The starting design is an 82-residue helical minibinder that lies against a bacterial HDIG domain-containing protein, mainly through its third and fourth helices. All the structures and binding effects described here come from calculation, and none has been measured in an experiment.

Target sequence: MCPGGKGLRQPADIEGIIRRYYAPDSLACSVLKEHGAMVARKALDVAGRVEHLSPDRLFLEEAALLHDIGIILTHAPGIGCNGDKDYICHGYLGRELLEKEGLPEHGLVCERHIGLGLLASDIESHGLPLPRRDMLPITLEEKIICYADKFYSKNIGSLDREKTVDKVRQEVGRFGEDGLRRFEELHALFSR

Starting design: MTVEEFLKENEYGQKMRKVLSPEEMEDVKRSMEMGSGSKDAEYIKTFLAFNNEVIYEDLNEEEQKTFDKLLKDAAEFVAASS

Modelled complex:
Amino acid sequence: MCPGGKGLRQPADIEGIIRRYYAPDSLACSVLKEHGAMVARKALDVAGRVEHLSPDRLFLEEAALLHDIGIILTHAPGIGCNGDKDYICHGYLGRELLEKEGLPEHGLVCERHIGLGLLASDIESHGLPLPRRDMLPITLEEKIICYADKFYSKNIGSLDREKTVDKVRQEVGRFGEDGLRRFEELHALFSR
Amino acid sequence: MTVEEFLKENEYGQKMRKVLSPEEMEDVKRSMEMGSGSKDAEYIKTFLAFNNEVIYEDLNEEEQKTFDKLLKDAAEFVAASS
């Protein structure tokens, strides 16, 4: 790493990667890009509030834009995705795609953003169609993106509408006490 | 009673049929038929919630409350049918 800390890593070819999996005129491409942009904007805003933790802003932007890339492989026709995998799989499927693109760290963001994180024991006990391994956000950047993601939906009618904190609390509470607890921990860290 | 019959007879299933597309209703049915392998209704509800997140996010607040009631009843049906 150069001592100046500036710009030595080449930016990922975000558009090139997306175009490999998404037809540019498709609804799925539009949803991926718009949702990714909203999450990226929120993640960078959070980064500004926690500058003392030295978040990697280039990585945040890239990883947020790509975090849902796996949806194309899943069945979610309302957002133009006509694959054959269950929607919940999009995290680990995104990881698989980004590893093939030479972006394993971005892939971990994909895998670790689902439901504020999942433990291997949750996957096993609930019989979820997911690899049996921990999928919790670990790094600062993974946590920021996981947090930012909860404020935006892929709902066509409201892609650019940020949810209120109370709305997010209501929604994450559907995943049980662990989901809400994990949200409150991230919110405490990021809501200064 | 089959999953299809349950969805047609259930109060919240009837309400959601007026809101969701036939394809979205089929996704709900499919998630119930796949099951979690658990007989615990709370775990089954969690499985159904994860698998139907895109549908949930597309709903307004009143519809979301109705959908959650459907998922609760669906989980109890699946648990009882195991």

On binder helix 4, F50 sits in a hydrophobic patch formed by target I88, I114, G115, L118 and F175, with binder F47 and V54 making nonpolar contacts on either side. Helix 3 runs past target H75, P77 and D86, the following loop meets target H126, and helix 5 reaches target K167 and R174. Each variant is compared with the parent sequence, meaning the best design up to that point.

The first mutation is G to L at position 35, in helix 3, where the glycine makes no lasting contact with the target. Predicted affinity is much higher, and L35 is carried forward. The leucine rests against target H126 and L128, and the binder shifts, bringing its M34 onto target P129 and its E23 onto target H75. The new side chain probably covers nonpolar surface that glycine left bare, and it may also steady the helix.

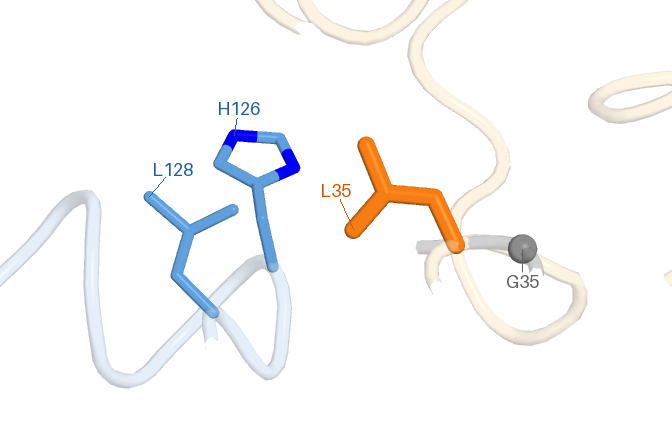
G to L at position 35 beside target H126 and L128, with the old side chain in gray, the new one in orange and target residues in blue. In every panel, a dashed line is a polar contact in that particular model; only those that persist from model to model count as bonds in the text.

R to V at position 30 changes a helix 3 arginine that touches target H75 in the starting design but has no regular partner in the parent sequence. The calculation strongly disfavors it. No reliable bound arrangement emerges, so contacts cannot explain the result. Losing a positive charge near target D86 could matter, as could valine's poor fit to helices.

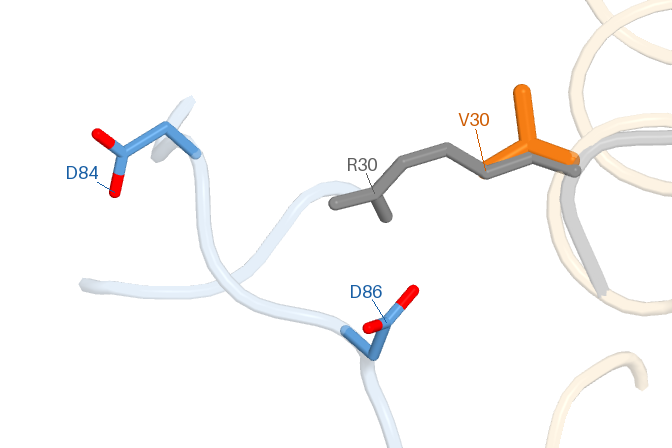
R to V at position 30, laid onto the parent's pose near target D84 and D86.

On helix 4, E to W at position 57 replaces a glutamate that touches target S153, hydrogen bonds to the backbone of target K154 and forms a salt bridge with target K163. Predicted affinity is lower. The tryptophan lies against target I79, Y87, K154 and N155, and its backbone keeps a hydrogen bond to N155. The added packing apparently does not make up for the glutamate's polar interactions.

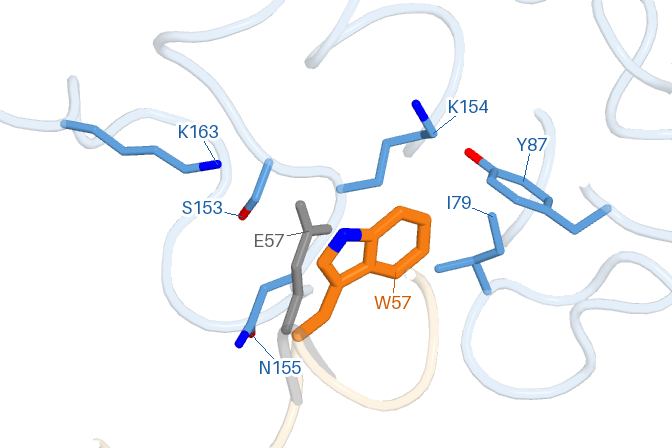
E to W at position 57, with target I79, Y87, S153, K154, N155 and K163.

E to Y at position 57 exchanges the same glutamate, with its links to target K154 and K163, for a ring bearing a hydroxyl. This variant is also disfavored by the calculation. The tyrosine hydrogen bonds to target Y87 and lines target S153 through N155, but the salt bridge and the bond to the K154 backbone are gone. A hydrogen bond to a different partner seems an inadequate substitute.

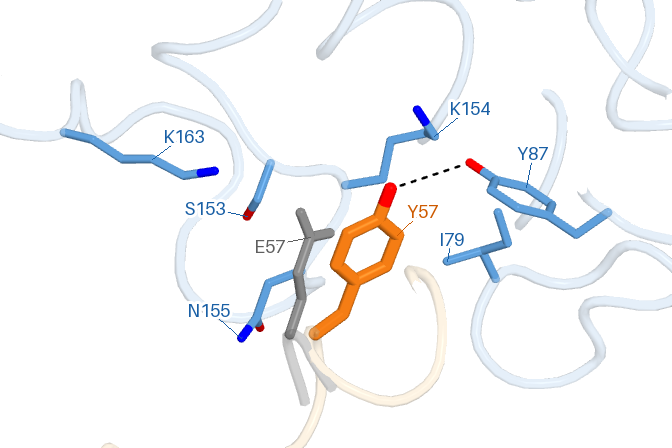
E to Y at position 57, with target I79, Y87, S153, K154, N155 and K163.

Next door, Y to Q at position 56 removes a ring that rests on target E171 and R174. Predicted affinity falls sharply. The glutamine hydrogen bonds to R174 but does not reproduce the packing, and binder Q64 loses its bond to target K167. Charged side chains have nonpolar stems, and a broad ring probably covers them better than a flexible amide does.

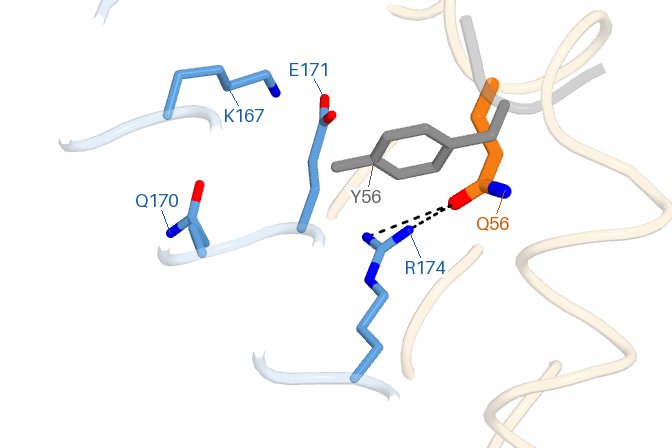
Y to Q at position 56, near target K167, Q170, E171 and R174.

V to F at position 54 enlarges a helix 4 residue tucked against target I79 and Y87. The result is heavily disfavored by the calculation. Phenylalanine keeps Y87 but trades I79 for target K154, while binder E23 and S38 lose their hydrogen bonds to target H75 and H126. These distant losses suggest that the ring is too large for the site and disturbs how the binder sits.

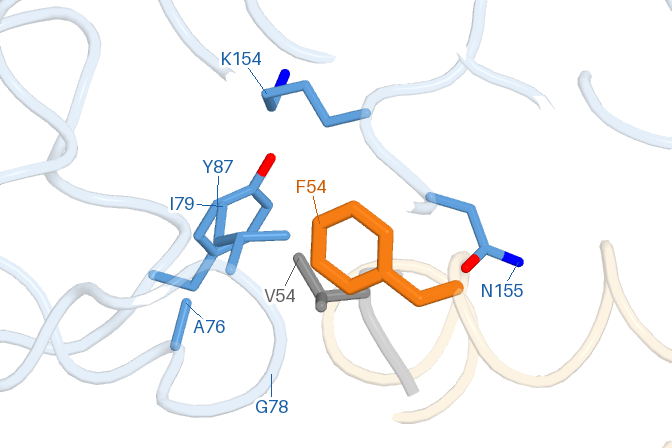
V to F at position 54, among target A76, G78, I79, Y87, K154 and N155.

In the loop before helix 4, D to K at position 40 reverses the charge of a residue touching target H126. Predicted affinity is far lower, and the binder can no longer be placed on the target with confidence. Lysine's length or positive charge may be unsuitable in this loop, but there are no dependable contacts to check that against.

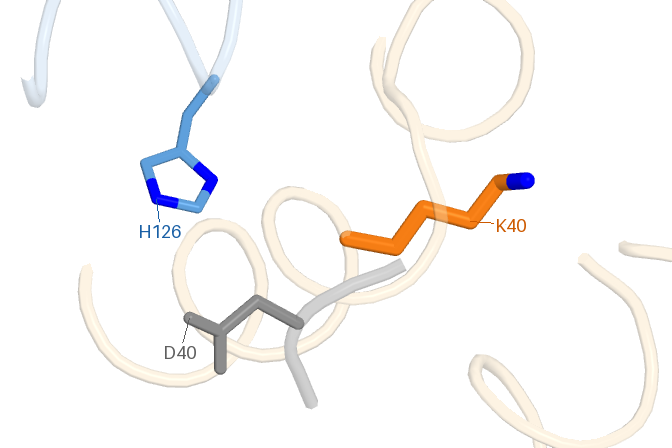
D to K at position 40, superimposed on the parent's pose beside target H126.

S to G at position 38, in the same loop, changes a serine that hydrogen bonds to target H126. The calculation disfavors this by a wide margin. Glycine makes no persistent contact, the binder shifts, and its F50 loses touch with target I114. The serine probably anchors the loop, whereas glycine both gives up the bond and makes the backbone more flexible.

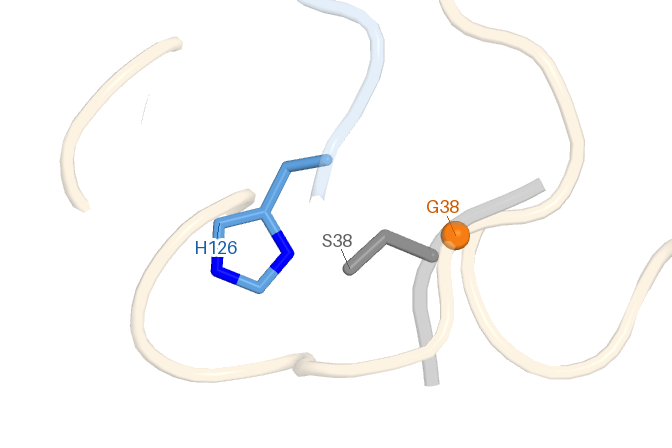
S to G at position 38, next to target H126.

R to E at position 30 puts a negative charge in place of the helix 3 arginine, which has no stable target contact. Predicted affinity drops steeply. The glutamate only grazes target H75, and the hydrogen bonds from binder E23 and S38 to the target disappear. Repulsion from nearby target D84 and D86 is plausible, and together with the valine result this suggests that positive charge helps here even without direct contact.

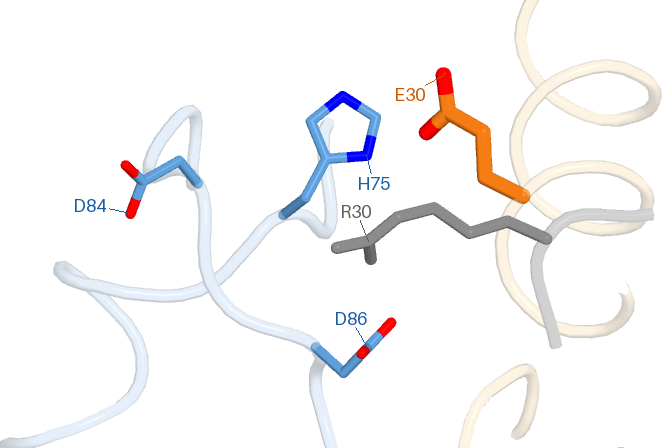
R to E at position 30, with target H75, D84 and D86.

D to N at position 40 neutralizes the loop aspartate that touches target H126 while preserving its shape. Predicted affinity is essentially unchanged, and the parent sequence keeps D40. Asparagine touches H126 as well. The negative charge therefore looks dispensable, which points to something lysine adds as the cause of its result.

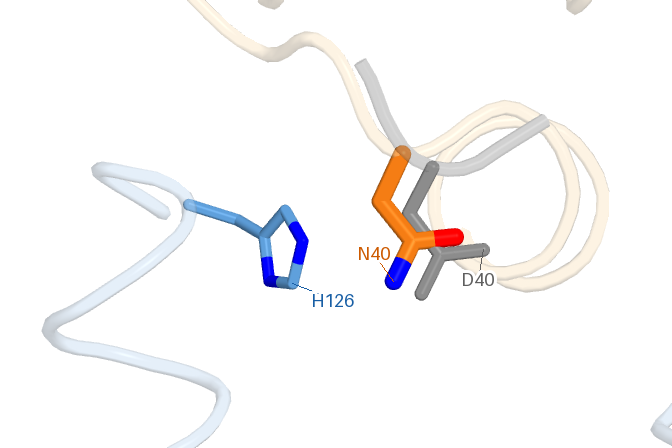
D to N at position 40, next to target H126.

F to A at position 47 trims a helix 4 ring that sits against target I88 and L128. The mutation is disfavored by the calculation. Alanine hardly reaches L128 and misses I88 altogether, probably leaving a gap over hydrophobic surface that the ring had covered.

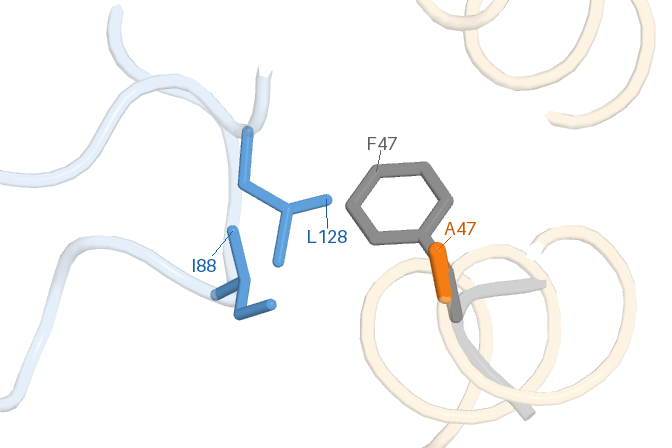
F to A at position 47, facing target I88 and L128.

On helix 3, M to F at position 34 replaces a methionine spanning target D86 and P129. Predicted affinity comes out lower. The phenylalanine retains only P129, with no other contact changes. A flexible chain seems better able than a rigid ring to follow this piece of surface.

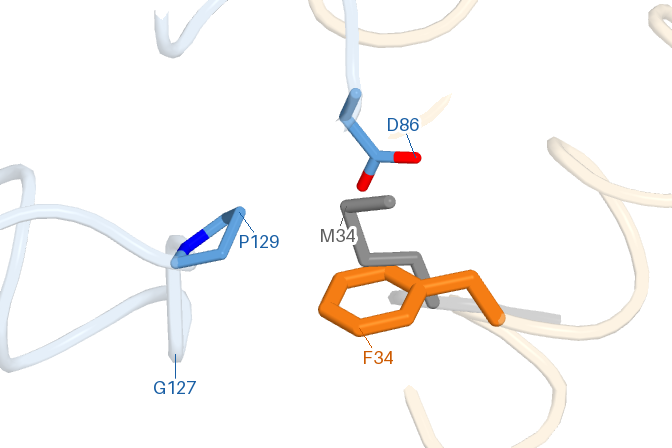
M to F at position 34, with target D86, G127 and P129.

Y to K at position 43 swaps a helix 4 ring lying on target D122, H126 and L128 for a long, positively charged side chain. The calculation strongly favors it, and K43 joins L35 in the parent sequence. Lysine forms salt bridges with target D122 and D178 while still touching H126. Binder F47 also moves off target I88 and onto D122 and H126. The likely gain is charge pairing with acidic residues that tyrosine could not complement.

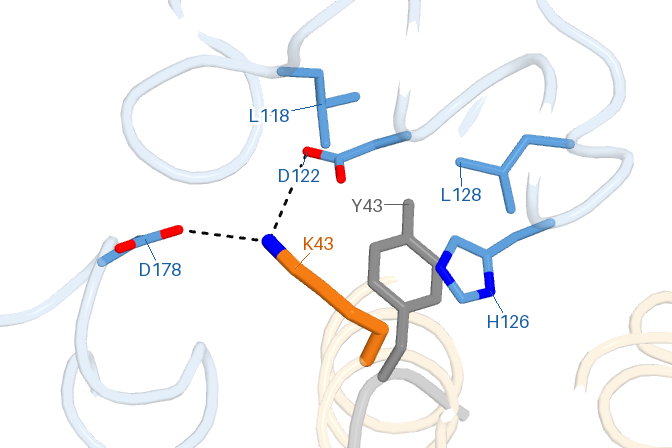
Y to K at position 43, among target L118, D122, H126, L128 and D178.

E to H at position 57 brings a smaller ring to the site where glutamate engages target S153, K154 and K163. Predicted affinity is much lower than for the updated parent sequence. Histidine gives up those contacts for target I79 and Y87, though its backbone bond to target N155 survives. Binder K43 also loses its salt bridge to target D178. As with tryptophan and tyrosine, a ring appears unable to replace the carboxylate's interactions.

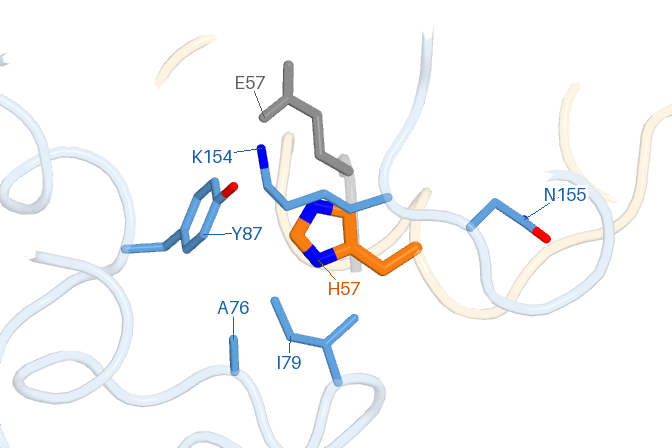
E to H at position 57, with the parent binder laid onto the new pose near target A76, I79, Y87, K154 and N155.

D to Q at position 58 lengthens and neutralizes a helix 4 residue that hydrogen bonds to target N155. Predicted affinity is higher, so Q58 is kept. The glutamine lies along N155 and hydrogen bonds to the backbone of target K154 and I156, probably helped by its longer reach and an amide that can both donate and accept. The gain comes despite the loss of binder E57's salt bridge to target K163 and binder Q64's bond to target K167, so neither looks indispensable.

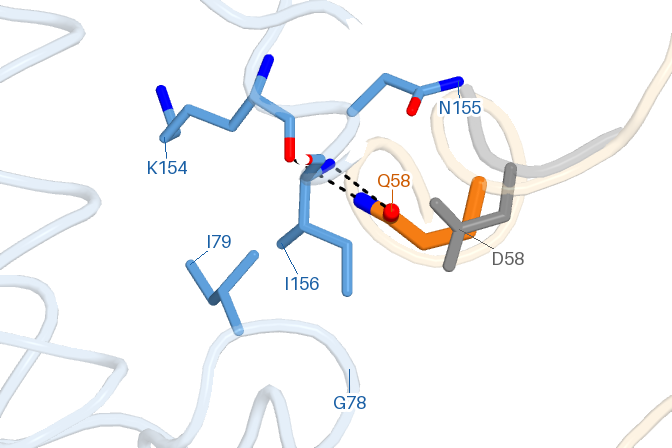
D to Q at position 58, with target G78, I79, K154, N155 and I156.

R to K at position 30 exchanges one basic residue for another, where the arginine now just brushes target H75. The calculation rates the two about equally, and R30 stays. Lysine has no consistent target contact, and binder T46 loses a hydrogen bond to the backbone of target F175. Set beside valine and glutamate, this supports the idea that a long, positive side chain matters more here than any particular contact.

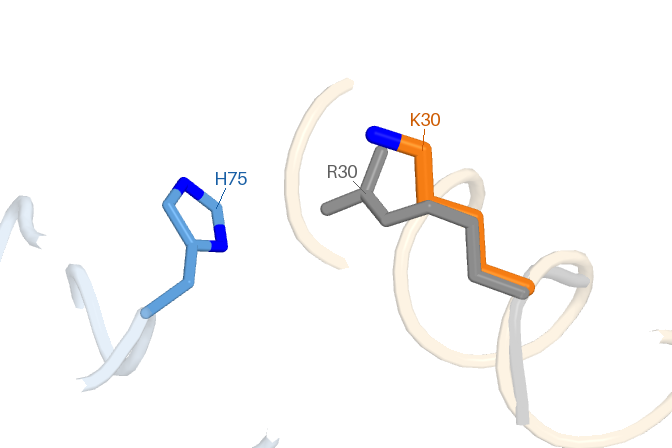
R to K at position 30, near target H75.

D to Y at position 27 replaces a helix 3 aspartate that both touches and hydrogen bonds to target H75. Predicted affinity is about the same, and the parent sequence retains D27. Tyrosine stays against H75 but bonds to the backbone of target Y87 instead, while binder E23 and N51 gain hydrogen bonds to target H75 and D86. The contacts do not explain why these additions bring no net benefit.

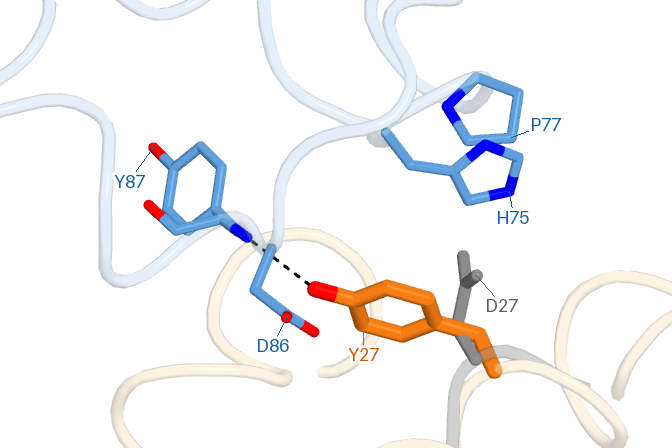
D to Y at position 27, with target H75, P77, D86 and Y87.

The best design overall combines G to L at position 35, Y to K at position 43 and D to Q at position 58. Its predicted affinity is much higher than that of the starting design, and its interface is modelled with confidence.

Final design: MTVEEFLKENEYGQKMRKVLSPEEMEDVKRSMEMLSGSKDAEKIKTFLAFNNEVIYEQLNEEEQKTFDKLLKDAAEFVAASS

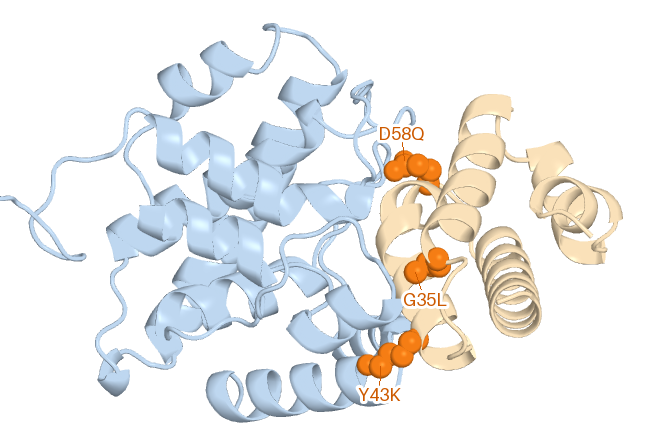
The final complex, with the target in pale blue, the binder in pale orange and the side chains of binder L35, K43 and Q58 as orange spheres.

For this target, the predictions favor a helix with a closely fitted nonpolar face. Binder F50, which was never varied, occupies the patch around target I88, L118 and F175. Around it, the preferred residues are a large hydrophobe at position 47, a compact one at 54 against target I79 and Y87, and an aromatic at 56 over target E171 and R174. On helix 3, methionine is preferred to phenylalanine at 34 and leucine to glycine at 35, although L35 is not among the steady contacts in the final model.

Around that core, the calculation favors specific polar groups: lysine at binder position 43 for target D122 and D178, serine at 38 for target H126, and glutamate at 57 with glutamine at 58 for the target loop from S153 to I156. Position 30 does best with arginine or lysine, while 27 tolerates tyrosine and 40 tolerates asparagine. The changes to avoid, on these predictions, are rings at 34, 54 or 57, removal of the rings at 47 or 56, glycine at 38, lysine at 40 and loss of the positive charge at 30.